Scientist: How does a nanobody cover a greasy patch while also satisfying the charged and polar groups beside it? That is the problem posed by this site on a polyketide cyclase/dehydrase/lipid transport protein from Actinomycetes.

The target sequence is: MRRISVTTEINAPVEVVWAQLTDTATFPEWNPFMPSLDGELAVGERLAVRITPPGSKGMTFRPTVTVVERDRTVEWLGRLLVPGLFDGRHRFTLEAVPGGTRLTQEETFTGVLVPVLASTLANTEAGFRLMNEALRARAERVAA

The starting nanobody is: EVQLVESGGGLVQAGGSLRLSCVASGISLENANMAWYRQPPGNERDWVATIFQGVPAYADSVKGRFTVSRDNAKNTLYLQMNSLEPEDTATYYCWDQEYDIWGQGTLVTVSS

Colleague: Every structure here, and every gain, loss or lack of change, is a computed estimate rather than a measurement. Numbering is sequential along each chain, with no antibody scheme. Each design is compared with the reference, the best one up to that point.

Scientist: What comes of binder swaps Phe52→Ile in CDR2 and Asp100→Trp in CDR3?

Colleague: Predicted binding is much weaker. Phe52 lies against target Met59, Leu80 and Leu117, and Asp100 against target Arg62. The variant has no reliable placement, but losing a broad ring or an acid beside arginine could each be costly.

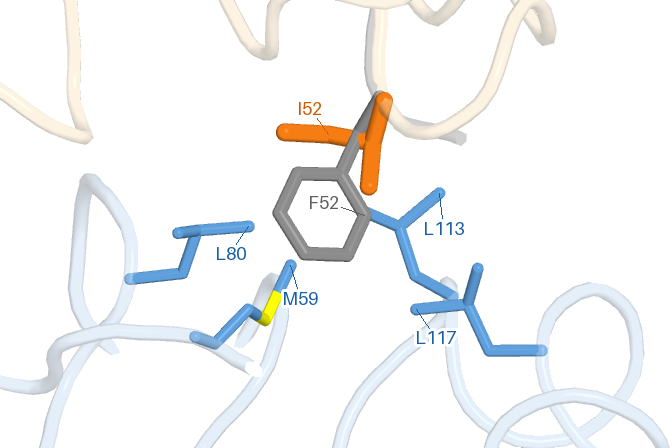
Phe52→Ile overlaid on the reference pose near target Met59, Leu80 and Leu117, with the old side chain gray, the new one orange and target residues blue. Here and below, any dashes link polar atoms that lie close in one sampled model; the discussion ignores those that don't recur across predictions.

Scientist: And Asn33→Gly in CDR1, with Asp100→Gln?

Colleague: The calculation disfavors it. Asn33 only grazes target Met59, and the variant's pose is uncertain. Glycine may loosen the loop, while glutamine removes the negative charge near target Arg62.

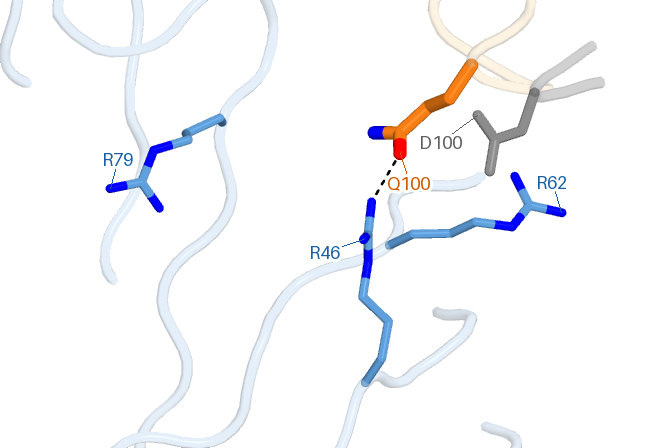
Asp100→Gln with target Arg46, Arg62 and Arg79.

Scientist: What about Gln53→Phe and Val55→Leu in CDR2, plus Trp95→Phe in CDR3?

Colleague: That design underperforms badly in silico. The original residues meet target Leu117, Val116 and Leu81, respectively. All the replacements are hydrophobic, yet no dependable pose emerges, so shape may matter as much as greasiness.

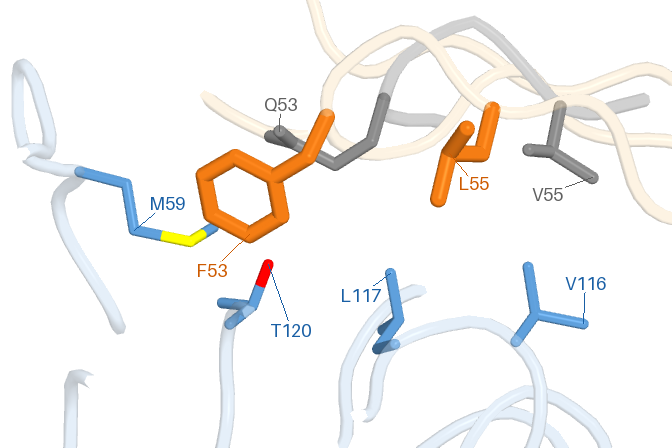
Gln53→Phe and Val55→Leu with target Met59, Val116, Leu117 and Thr120.

Scientist: How do Val55→Pro and, in CDR3, Tyr99→Trp fare?

Colleague: They are strongly disfavored by the calculation. Val55 rests on target Val116, while Tyr99 just brushes target Arg62. Proline could distort CDR2, but without a trustworthy pose that is conjecture.

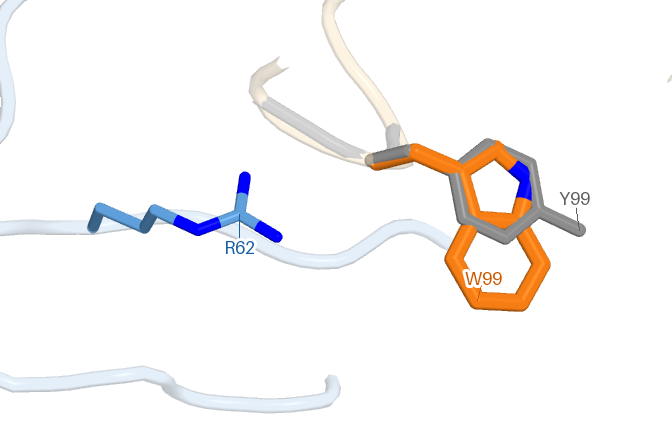
Tyr99→Trp overlaid on the reference pose beside target Arg62.

Scientist: Suppose CDR3 takes Gln97→Asp, Glu98→Phe and Asp100→Trp.

Colleague: Predicted binding is far weaker. In the reference, Gln97 and Glu98 hydrogen-bond to the backbone of target Thr60, and Glu98 forms a salt bridge with target Arg50. The variant cannot be placed with confidence. Aromatic rings replacing acids probably suit this arginine-rich edge poorly.

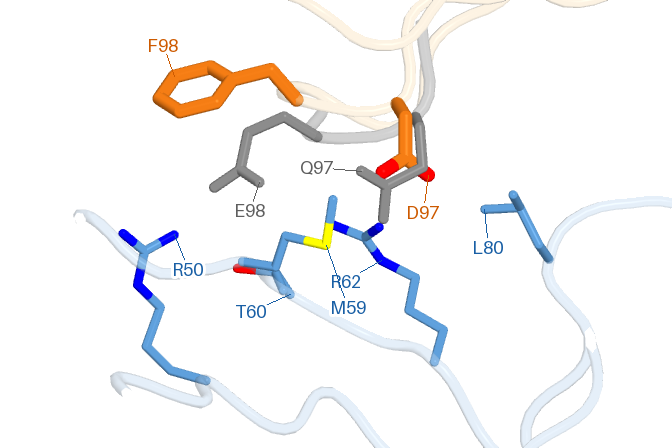
Glu98→Phe and Gln97→Asp overlaid on the reference pose near target Arg50, Thr60 and Arg62.

Scientist: What happens with Thr50→Ile and Val55→Thr in CDR2?

Colleague: This design outperforms the start in silico and becomes the reference. Binder position 50 trades target Leu81 for Leu113, and Thr55 touches target Val116 more lightly than valine does. Binder Gln53 moves from target Leu117 to Thr120. Isoleucine plausibly suits the leucine-rich surface better than a hydroxyl, though neither swap is tested alone.

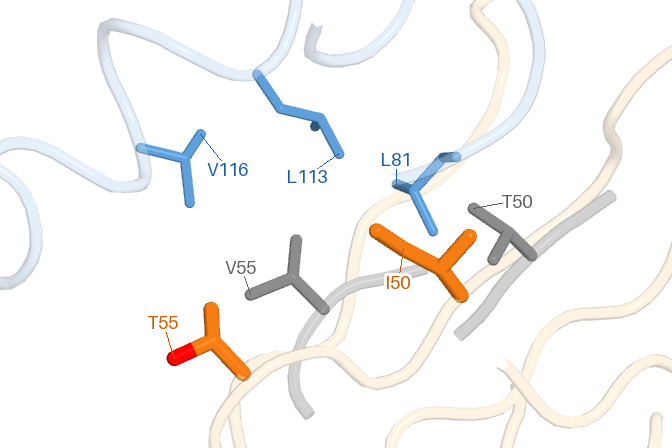
Thr50→Ile and Val55→Thr with target Leu81, Leu113 and Val116.

Scientist: From there, what about Gln53→Leu with Trp95→Met?

Colleague: The calculation disfavors it heavily. Gln53 sits against target Thr120 and Trp95 against target Leu81, and the variant finds no convincing pose. Flexible methionine may be a poor substitute for a broad, rigid ring.

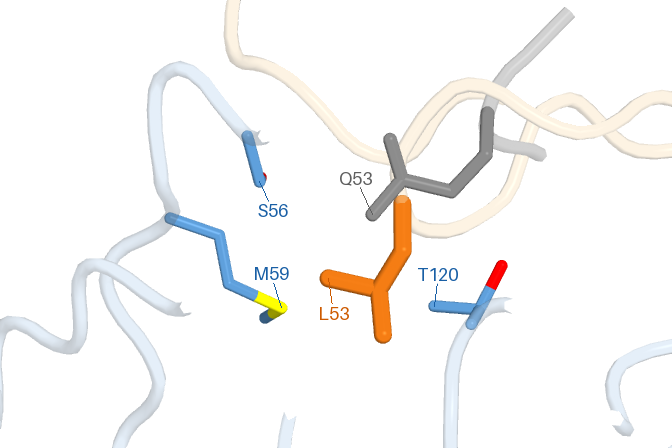
Gln53→Leu with target Ser56, Met59 and Thr120.

Scientist: And Gln53→Val, Glu98→Lys and Tyr99→Ser?

Colleague: It underperforms by a wide margin in silico. The new contacts are uncertain, but lysine puts a positive charge where Glu98 pairs with target Arg50. Repulsion is a reasonable suspect, although the other swaps may contribute.

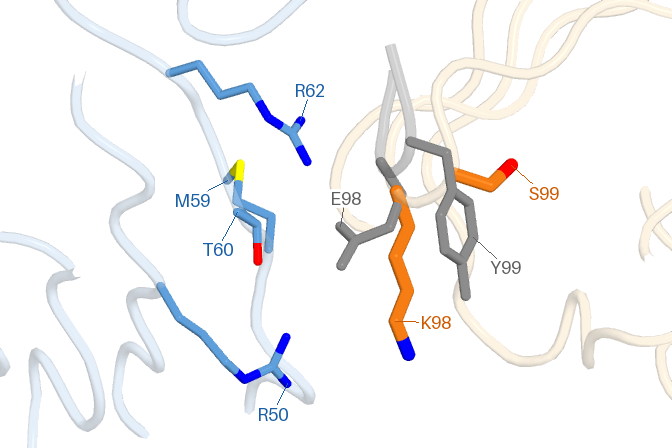
Glu98→Lys and Tyr99→Ser with target Arg50, Thr60 and Arg62.

Scientist: What do Met34→Leu in CDR1 and Tyr99→Gln do?

Colleague: Predicted binding is weaker. Neither residue at 34 keeps contact with the target, and either one at 99 only skims target Arg62. Elsewhere, binder Trp47 gains target Leu81 and binder Phe52 gains target Leu113, while binder Tyr37 loses target Val82. These mixed changes do not explain the drop.

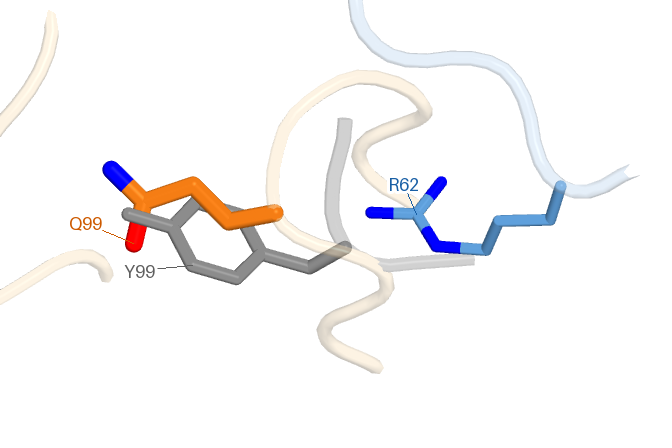
Tyr99→Gln beside target Arg62.

Scientist: How about Phe52→Met with Asp100→Glu?

Colleague: The pair is disfavored by the calculation. Met52 keeps target Met59 and Leu117 but exchanges Leu80 for Phe86. Glu100 retains the salt bridge to target Arg46 that Asp100 makes in this reference. However, binder Glu98 loses its hydrogen bonds to target Thr60, and binder Gln97 its backbone bond to target Arg62. Even conservative swaps may pull the polar edge out of register.

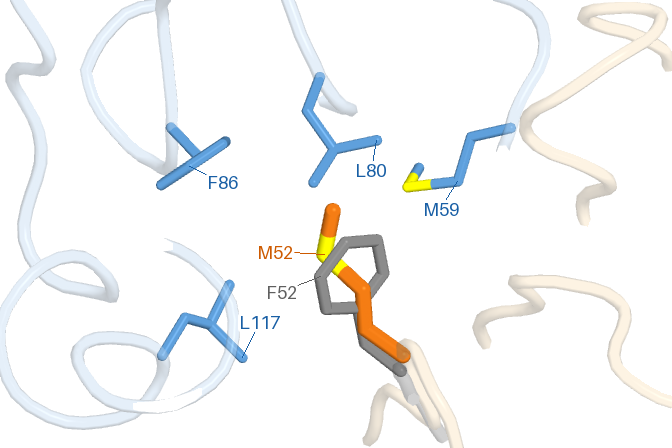
Phe52→Met with target Met59, Leu80, Phe86 and Leu117.

Scientist: And Phe52→Asn, Tyr99→Gln and Asp100→Met together?

Colleague: They fall far short of the reference in silico. No pose is reliable, but the chemistry looks mismatched twice: a small polar amide replaces the ring among the target's hydrophobic residues, and methionine cannot form a salt bridge with target Arg46.

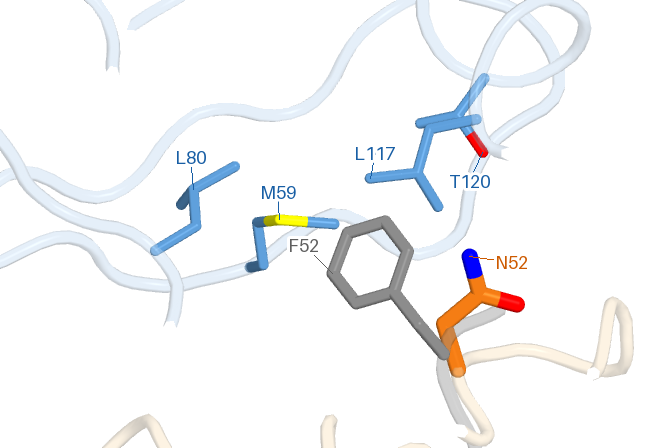
Phe52→Asn with target Met59, Leu80, Leu117 and Thr120.

Scientist: What if CDR2 takes Ile50→Val, Phe52→Asn and Gln53→Leu?

Colleague: Predicted binding is much weaker, and the placement is unresolved. Shrinking Ile50 and Phe52 probably leaves less nonpolar surface to cover target Leu113, Leu80 and Leu117. Any effect of Leu53 cannot be separated out.

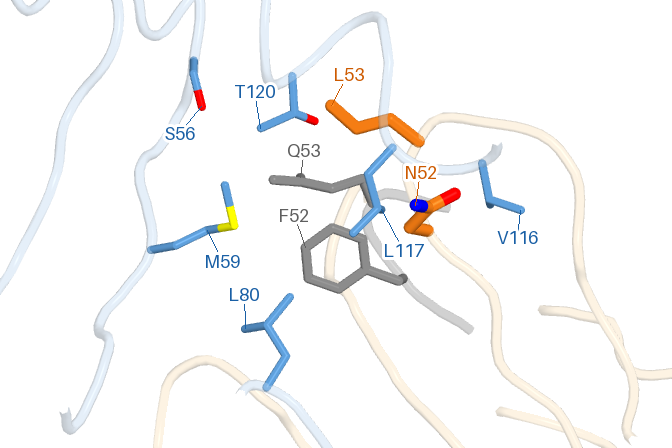
Phe52→Asn and Gln53→Leu with target Met59, Leu80, Leu117 and Thr120.

Scientist: What about Met34→Leu, Pro56→Leu in CDR2, and Tyr99→Gln?

Colleague: The calculation strongly favors this design, and it becomes the reference. Positions 34 and 56 make no lasting target contact before or after, and Gln99 only grazes target Arg62. The gains lie elsewhere: binder Ala35 meets target Leu81, binder Ile50 reaches target Leu80, and binder Glu98 adds target Met59. Binder Tyr37 loses target Val82, and binder Gln97 its backbone bond to target Arg62.

The other two swaps underperform in silico as a pair, so Pro56→Leu makes the difference in this background. Removing proline's backbone constraint may let CDR2 settle more closely.

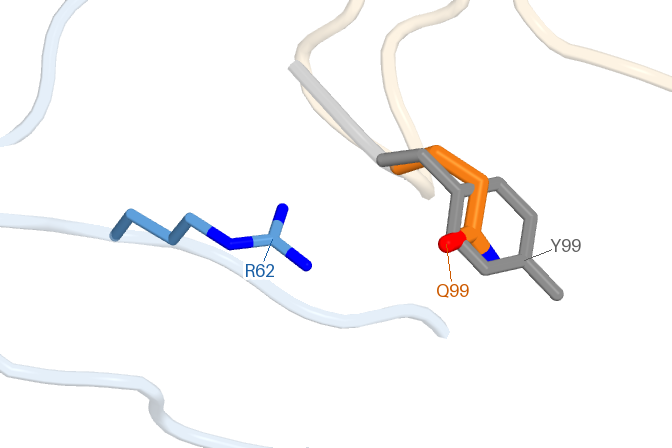
Tyr99→Gln beside target Arg62.

Scientist: On that reference, how do Phe52→Tyr, Thr55→Leu and Trp95→Ile fare?

Colleague: They underperform severely in silico. Thr55 now rests against target Leu117, and Trp95 spans target Leu80 and Leu81. The variant lacks a credible pose. Isoleucine may not cover both leucines, and tyrosine brings a hydroxyl into greasy surroundings.

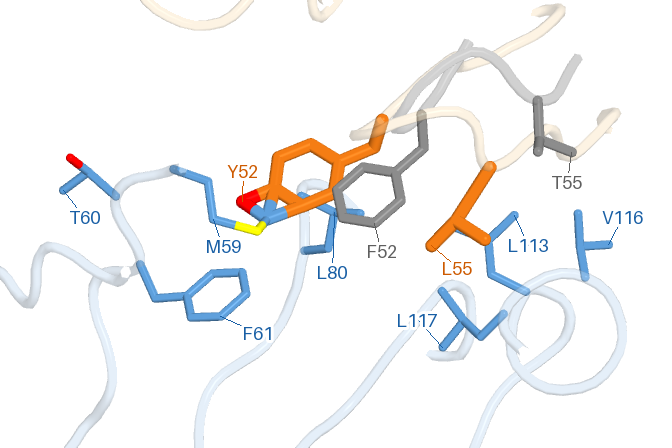
Phe52→Tyr and Thr55→Leu with target Met59, Leu80, Val116 and Leu117.

Scientist: And Phe52→Tyr with Thr55→Phe?

Colleague: Predicted binding is again far weaker, with no settled pose even though Trp95 stays. Burying the hydroxyl or crowding the target helix at Leu117 could each be responsible.

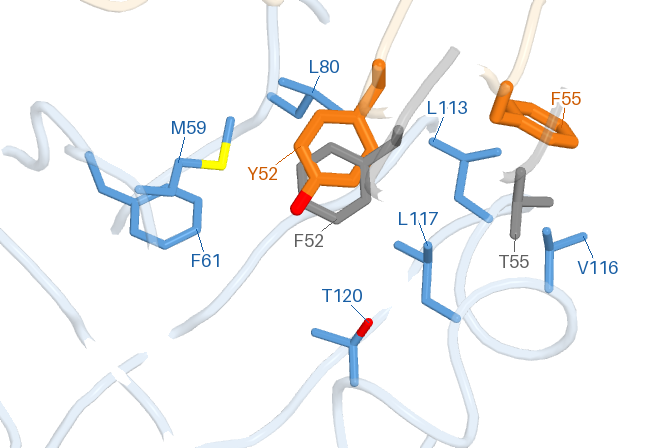
Phe52→Tyr and Thr55→Phe with target Met59, Leu80, Val116 and Leu117.

Scientist: What follows from Ile50→Val, Phe52→Val and Ala57→Ile, all in CDR2?

Colleague: The calculation disfavors them sharply. Neither valine keeps a steady hold on the target, and binder Ala35 and Tyr37 lose target Leu81. Binder Ile57 keeps target Leu113 and adds Val116, but that apparently cannot repay the lost central packing.

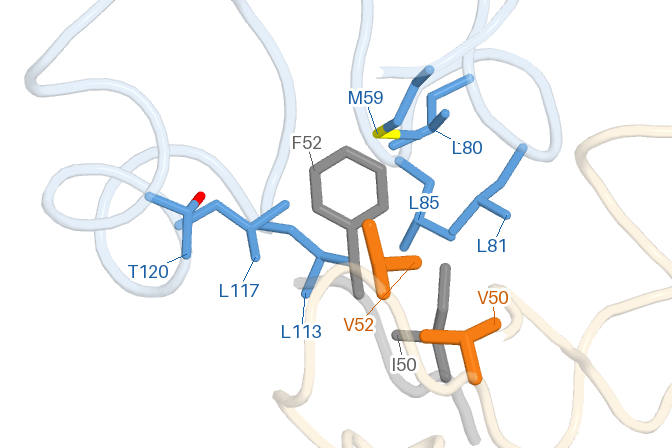
Phe52→Val and Ile50→Val with target Met59, Leu80, Leu81 and Leu117.

Scientist: How about Asn33→Pro, Thr55→Asn and Asp100→Glu?

Colleague: This design underperforms greatly in silico. Pro33 meets target Met59, Leu80 and Leu81, Asn55 leaves target Leu117 for Leu113 and Val116, and Glu100 adds a salt bridge to target Arg62. But the pose shifts, and binder Ala35 and Tyr37 lose target Leu81. The new contacts may come at the expense of the overall fit.

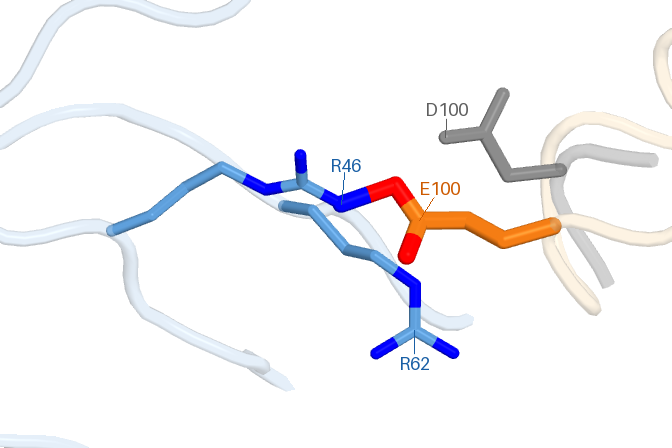
Asp100→Glu with target Arg46 and Arg62.

Scientist: And Asn31→Gln in CDR1, with Gln97→Leu and Gln99→Ser?

Colleague: Predicted binding is much weaker, and the pose is uncertain. Asn31 and Gln99 only brush target Lys57 and Arg62, respectively. Gln97 hydrogen-bonds to the backbone of target Thr60, which leucine's side chain cannot do, making that swap the likeliest suspect.

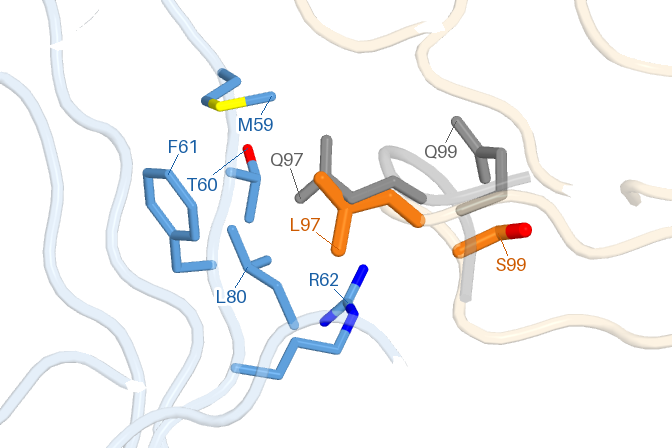
Gln97→Leu and Gln99→Ser with target Met59, Thr60 and Arg62.

Scientist: Which design is best overall?

Colleague: The one carrying Met34→Leu, Thr50→Ile, Val55→Thr, Pro56→Leu and Tyr99→Gln. Its predicted binding is far stronger than the start's, though the modelled interface is only moderately confident.

Its sequence is: EVQLVESGGGLVQAGGSLRLSCVASGISLENANLAWYRQPPGNERDWVAIIFQGTLAYADSVKGRFTVSRDNAKNTLYLQMNSLEPEDTATYYCWDQEQDIWGQGTLVTVSS

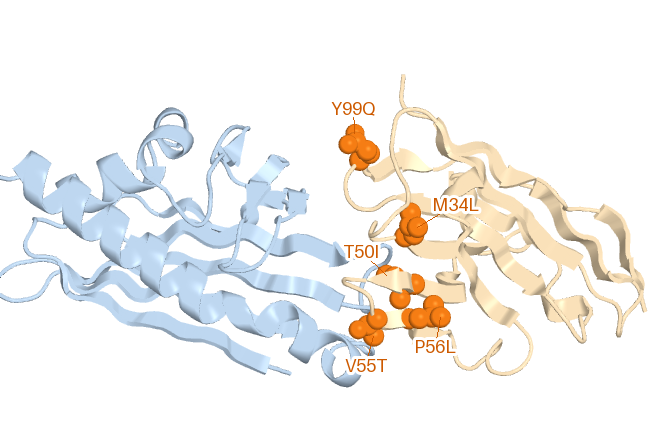
The whole final complex, with the target pale blue, the binder pale orange and side chains that differ from the start as orange spheres.

Scientist: So what does this target want from a binder?

Colleague: The predictions favor a fitted hydrophobic face with an acidic edge. Binder Phe52 covers target Met59, Leu80 and Leu117, with binder Ile50 and Trp95 also at Leu80. Binder Ala35, Tyr37 and Trp95 surround target Leu81, and binder Trp47 covers target Leu85 and Leu113. Compact Thr55 and Ala57 meet target Leu117 and Leu113, polar Gln53 lies by target Thr120, and leucine is preferred to proline at binder position 56 in the background tested.

At the edge, binder Gln97 and Glu98 hydrogen-bond to target Thr60, while the binder's acids Glu98 and Asp100 pair with target Arg50 and Arg46. The predictions argue against shrinking or adding polarity to Phe52, replacing Trp95, adding bulk at 55, or removing those acids. Because the swaps come in groups, these warnings remain inferences about individual positions.